A minibinder against the fungal protein C2C4.04c

The target is C2C4.04c, a small fungal protein of the UPF0538 family. Its sequence is: MTGATLTVRVIRNFEYRTLKNVVFHDIDLATTTVDQFKKIIDERIQTDPSLKIYRTTHFDTLKIYVKAQQHKTQNLAINLDHDDWILNDGAKTLSLCGIENETELSYFELAAYKAYQANPVQKWL

The site combines strand and loop residues near the target's N-terminus with its C-terminal tail. The binder has 84 residues and starts as: NSYYNNGGQKKVMKKVYKILSNYFDKEDTDFPFEQISKRVATLTKGEVPEFKKKLIEFLKQHSGSKKTAKKIANQIMKELKKLQ

Here is the predicted structure of the unmutated complex.
Amino acid sequence: MTGATLTVRVIRNFEYRTLKNVVFHDIDLATTTVDQFKKIIDERIQTDPSLKIYRTTHFDTLKIYVKAQQHKTQNLAINLDHDDWILNDGAKTLSLCGIENETELSYFELAAYKAYQANPVQKWL
Amino acid sequence: NSYYNNGGQKKVMKKVYKILSNYFDKEDTDFPFEQISKRVATLTKGEVPEFKKKLIEFLKQHSGSKKTAKKIANQIMKELKKLQ
Repeated sequence: MTGATLTVRVIRNFEYRTLKNVVFHDIDLATTTVDQFKKIIDERIQTDPSLKIYRTTHFDTLKIYVKAQQHKTQNLAINLDHDDWILNDGAKTLSLCGIENETELSYFELAAYKAYQANPVQKWL
Repeated sequence: NSYYNNGGQKKVMKKVYKILSNYFDKEDTDFPFEQISKRVATLTKGEVPEFKKKLIEFLKQHSGSKKTAKKIANQIMKELKKLQ
């Protein structure tokens, strides 16, 4: 299996759509676990100057945003429908979670997501 | 499309875009540079107070600083006043 490119929407705030798309290259989907990938994202957040405002969020949850070659949802931050796309098993490899090359994911705080899901009001212009 | 725009509105759009680009990454395809610029350029006088309040809150969330958000919003409103 070759290294994959994954895009992660790192989300500080759903209502104001405060997010940054972060690209990760050369991810080995067969050997990288969900927990290991979370650590890779967390390290990027701590070291990338463009991600400074995301360091105050307690990220805990990865969810598939769009699978490769599928139609994007109306919501630019997160897919509100597919709760089964949450990566609940941190020990699973990314390939066992159905992650493919060019998969887009969202990384966020679950409590904030649940609050937004219950009342998805957009507060930006 | 865009070439039907009022010339003064187009100038305000360009100035607002430039102001935002001094504080936010132009390569961020998810930051709404054009949407904000268009909205500012089309504001009526009666809409300005509520829009400014919403803009400050939006910019605070994206900059992490209310002081920075107010500074940006004030620069934007100064350009809008030149059109009006």

All structures and binding effects described here are computed, and none has been measured.

Initially, Glu57, Phe58 and Gln61 of the binder's third helix surround target Tyr16, while binder His62 meets target Thr18. Binder Asp30, in the second helix, lies along target Arg17, Leu19 and Asn21, and binder Asp25 forms a salt bridge with target Lys20. Each mutant is made from the running best and compared with it, and substitutions carry forward only where stated.

The first mutant changes binder Gln61 to His. The glutamine hydrogen-bonds to target Arg12 through both backbone and side chain, and rests on target Tyr16. Predicted binding is about the same. Histidine gives up the side-chain bond but adds a backbone bond to target Thr18, apparently an even trade.

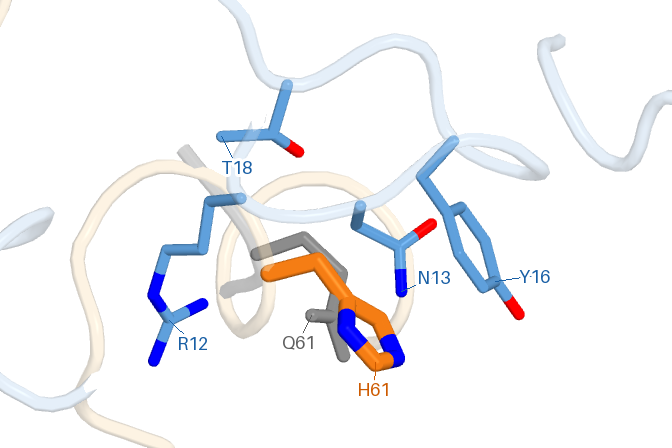
Binder Gln61 (gray) to His (orange), with target Arg12, Asn13, Tyr16 and Thr18 in blue. The close-ups each come from a single predicted structure, whose polar contacts are dashed; the text goes by what most predictions agree on, which may be fewer bonds.

Next door, binder His62 to Tyr replaces a ring that touches and hydrogen-bonds to target Thr18. This mutant is predicted to bind far more weakly. It has no reliable modelled placement, so its contacts are unknown, but the longer tyrosine may not fit a spot that suits histidine.

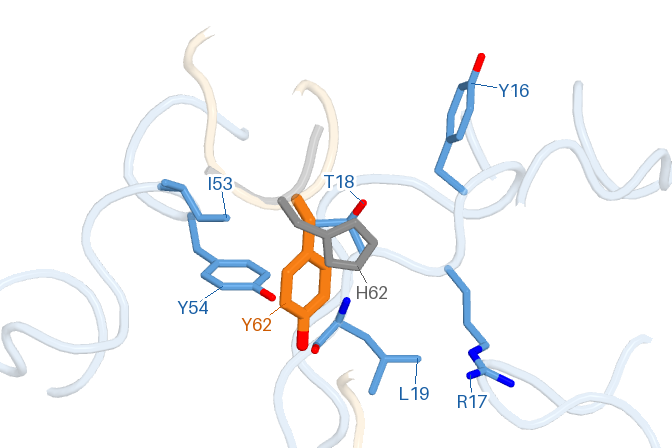
Binder His62 to Tyr, overlaid on the earlier design's pose, near target Tyr16, Arg17, Thr18 and Ile53.

Binder Thr29 to Asn alters a second-helix residue with no lasting target contact. The substitution is predicted to be harmless, though no help. Asparagine also stays clear of the target, which probably explains the indifference.

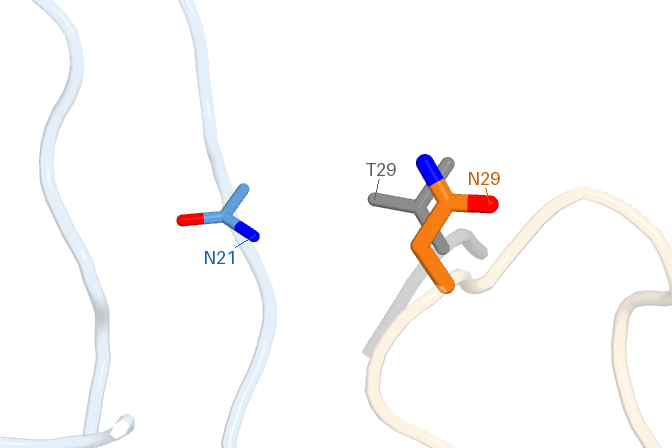
Binder Thr29 to Asn, with target Asn21.

In the third helix, binder Leu55 to Tyr enlarges another residue lacking a consistent target partner. Predicted binding hardly changes. Tyrosine finds no partner either, and new contacts from binder Gln35 to target Trp124 and binder Arg39 to target Leu125 bring no evident benefit.

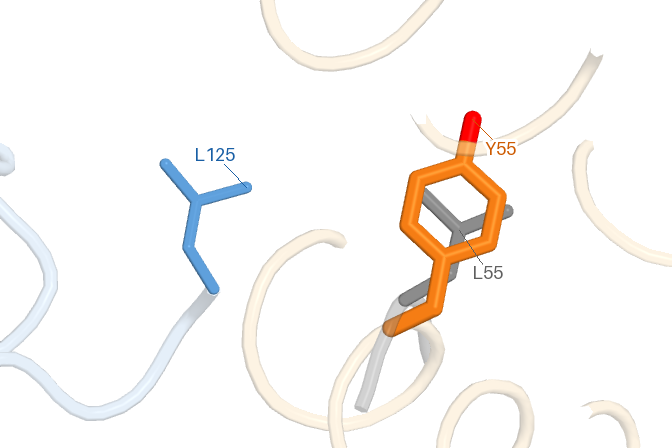
Binder Leu55 to Tyr, with target Leu125.

Binder Pro32 to Met replaces a second-helix residue that only grazes target Arg17 and Trp124. The mutant is predicted to bind far more tightly and becomes the running best. Methionine makes no persistent contact itself, but binder Phe31 now lies against target Arg17, and binder Glu27 takes over target Asn21 from binder Asp30. Proline constrains a helical backbone, so its replacement may let the helix settle differently against the site.

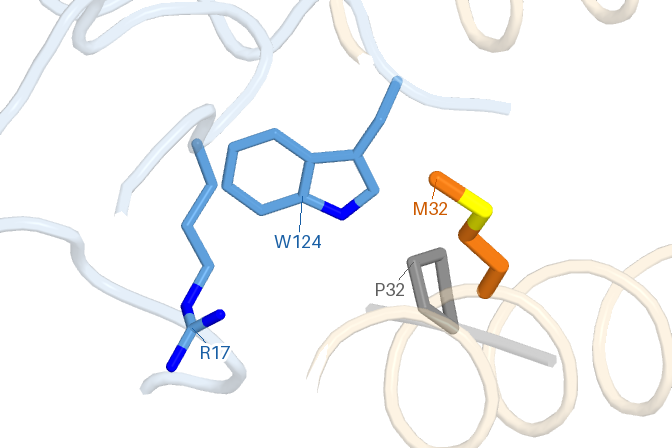
Binder Pro32 to Met, with target Arg17 and Trp124.

Binder Gln61 to His returns on this background, where the glutamine hydrogen-bonds to target Arg12 and Asn13 and touches Tyr16. The mutant is predicted to bind about as tightly as the running best. Histidine stays on target Tyr16, with its backbone bonded to target Arg12 and Thr18, suggesting that glutamine's side-chain bonds are dispensable.

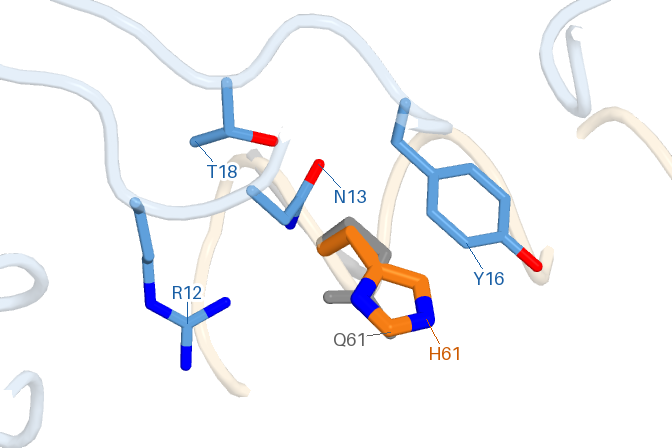
Binder Gln61 to His, with target Arg12, Asn13, Tyr16 and Thr18.

Binder Asp28 to His changes a second-helix residue that forms a salt bridge with target Lys20. The substitution is predicted to be harmful. Histidine leans on that lysine and hydrogen-bonds to the backbone of target Leu19, but a mostly neutral ring probably cannot replace the attraction between opposite charges.

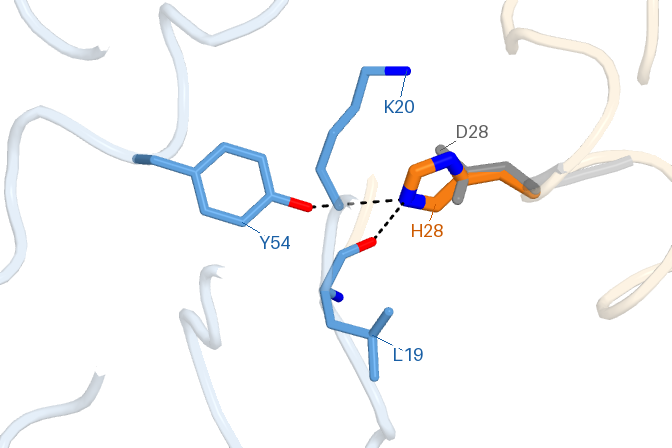
Binder Asp28 to His, with target Leu19, Lys20 and Tyr54.

Binder Phe58 to Ser puts a small polar group in place of a third-helix ring now lying against target Trp124 and Leu125. Tighter binding is predicted, and Ser58 joins Met32 in the running best. Serine touches target Tyr16 and Trp124, bonds through its backbone to that tryptophan, and hydrogen-bonds to the backbone of target Leu125. Binder Met32 and Ile36 now reach target Trp124, while binder Gln35 shifts its hydrogen bond from there to target Gln122. The smaller side chain seems to make room for the tryptophan between the helices.

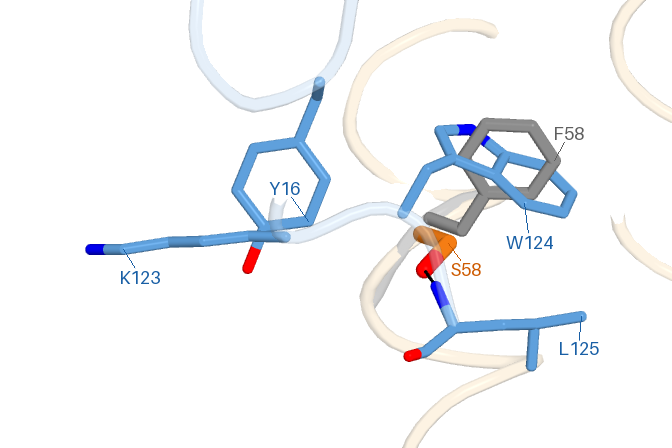
Binder Phe58 to Ser, with target Tyr16, Lys123, Trp124 and Leu125.

Binder Phe31 to Asp exchanges a second-helix ring resting on target Arg17 and Trp124 for an acid. The mutant is predicted to bind far more weakly. Aspartate forms a salt bridge with the arginine but leaves the tryptophan, as does binder Ile36. The charge pair apparently cannot make up for a broad aromatic surface.

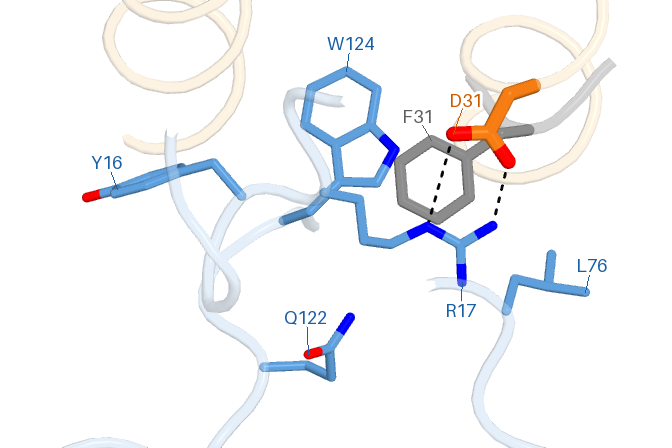
Binder Phe31 to Asp, with target Tyr16, Arg17, Gln122 and Trp124.

A double mutant combines binder Met32 to Leu and His62 to Gln. Both old residues touch target Trp124, and the histidine also hydrogen-bonds to it and to the backbone of target Tyr16 while resting on target Thr18. Together the substitutions are predicted to be harmful. Glutamine keeps target Thr18 and bonds to the backbone of target Arg17, but neither new residue holds the tryptophan. That loss is a plausible cause, though either substitution could be responsible.

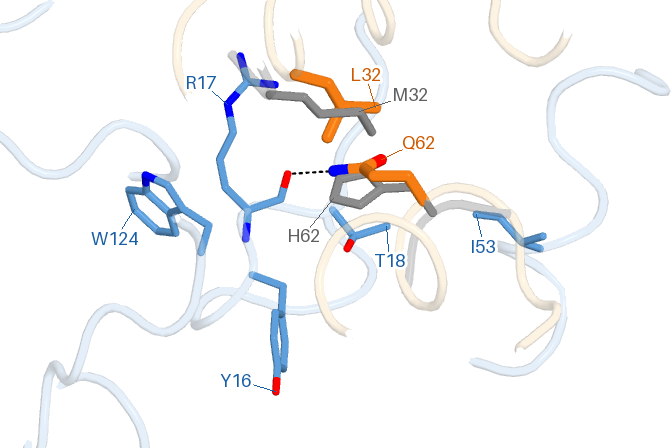
Binder Met32 to Leu and His62 to Gln, with target Tyr16, Arg17, Thr18 and Trp124.

Another pairs binder Ser58 to Val with Gln61 to Asn. Both old residues touch target Tyr16, the serine also bonding to target Trp124 and Leu125, and the glutamine's backbone to target Arg12 and Thr18. Predicted binding is weaker. Asparagine retains target Arg12 and Tyr16 and bonds to target Asn13. Valine touches the tryptophan without serine's hydrogen bonds, and binder Met32 and Ile36 lose hold of it. The branched valine may crowd the tail, but its effect is not isolated.

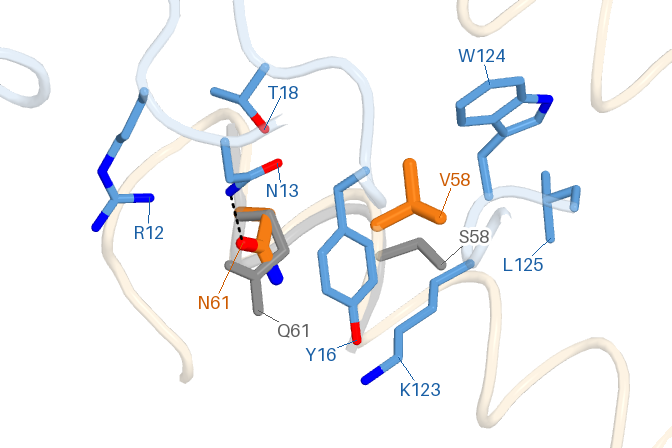
Binder Ser58 to Val and Gln61 to Asn, with target Arg12, Asn13, Tyr16, Trp124 and Leu125.

Binder Phe51 to Asp and Lys54 to Arg together alter third-helix residues that lie against target Leu125. This mutant is predicted to bind more weakly. Arginine keeps the contact and adds a hydrogen bond to the leucine's backbone, whereas aspartate scarcely reaches it. Lost nonpolar cover, or an acid near the target's terminal carboxylate, might be the cost, although the two substitutions cannot be separated.

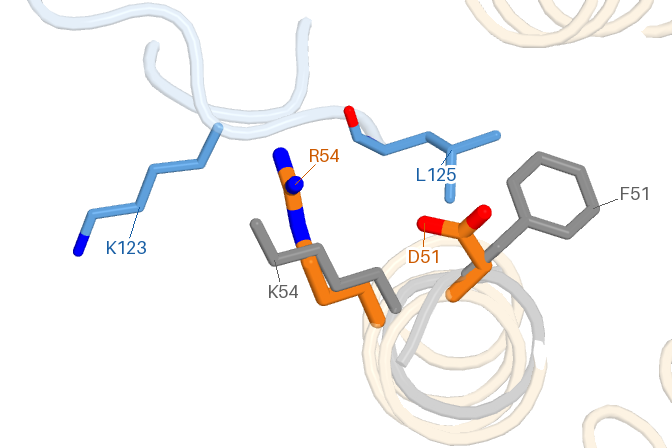
Binder Phe51 to Asp and Lys54 to Arg, with target Lys123 and Leu125.

Binder Met32 to Tyr places a ring where a flexible chain meets target Trp124. The substitution is predicted to be very harmful. Tyrosine lies on target Leu125 instead, and binder Ile36 loses both of these tail residues. Avoiding proline is thus not the whole story here, and methionine probably fits a space that the rigid ring cannot.

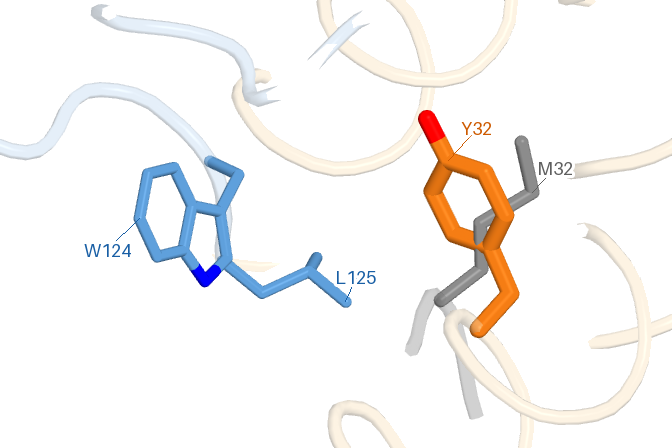
Binder Met32 to Tyr, with target Trp124 and Leu125.

Binder Phe31 to Tyr adds a hydroxyl to the ring contacting target Arg17 and Trp124. Predicted binding is essentially unchanged. Tyrosine keeps both contacts and hydrogen-bonds to target Gln122, while binder Gln35 loses its bond to that residue. Set beside the aspartate mutant, this suggests that the ring is what matters.

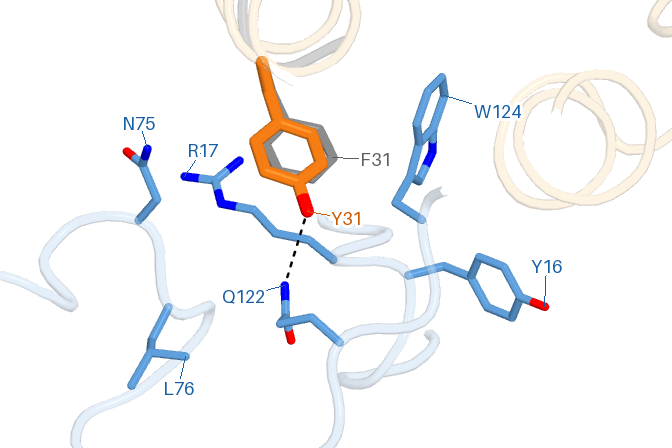
Binder Phe31 to Tyr, with target Arg17, Asn75, Gln122 and Trp124.

Binder Lys54 to Val and Leu59 to Phe come together in the third helix, where the old residues touch target Leu125 and Trp124, respectively. The pair is predicted to be harmful. Valine still meets the target leucine, but phenylalanine has no stable contact, and binder Ile36 parts from the tryptophan. Either the bulkier ring or valine's low helix propensity could disturb the fit.

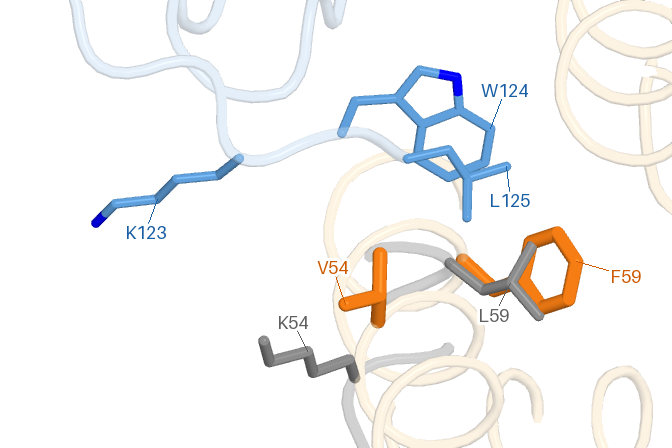
Binder Lys54 to Val and Leu59 to Phe, with target Lys123, Trp124 and Leu125.

Binder Glu27 to Asp accompanies Gln61 to His. The glutamate, in the second helix, only brushes target Asn21, while the glutamine rests on target Tyr16 and bonds through its backbone to target Arg12 and Thr18. The mutant is predicted to bind more tightly and becomes the running best. Aspartate remains just as peripheral, and histidine keeps the glutamine's contacts except target Arg12. The contacts do not explain the gain. His61 was neutral on earlier backgrounds and Asp27 is untested alone, so neither can take the credit.

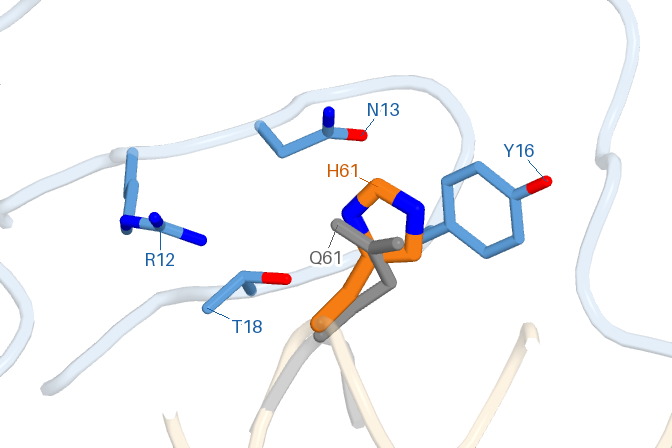
Binder Gln61 to His, with target Arg12, Asn13, Tyr16 and Thr18.

The best design overall carries Glu27 to Asp, Pro32 to Met, Phe58 to Ser and Gln61 to His, and is predicted to bind far more tightly than the start, with a confidently modelled interface. Its sequence is: NSYYNNGGQKKVMKKVYKILSNYFDKDDTDFMFEQISKRVATLTKGEVPEFKKKLIESLKHHSGSKKTAKKIANQIMKELKKLQ

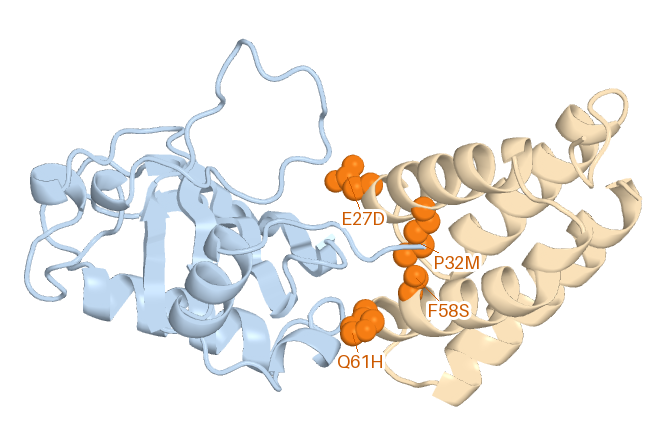
The final complex, with the target pale blue, the binder pale orange and side chains that differ from the start as orange spheres.

The predictions favor a binder that cradles target Trp124 and Leu125 between two helices. The lining is largely nonpolar, with an aromatic ring at binder position 31, a flexible methionine at 32, and Ile36, Phe51, Leu55, Leu59 and the chain of Lys54 around them. Binder position 58 is best small and able to hydrogen-bond, and histidine at 62 links the target's tail to its Tyr16 and Thr18. Glutamine or histidine suits binder position 61 against target Tyr16, and aspartates at binder positions 25 and 28 complement target Lys20.

The predictions disfavor proline at binder position 32, tyrosine at 32 or 62, phenylalanine at 58, histidine at 28 and aspartate at 31. Paired substitutions also cast doubt on an acid at 51, valine at 58 and a ring at 59. Throughout, a new polar contact appears to be poor compensation for loosening the fit around the target's tail.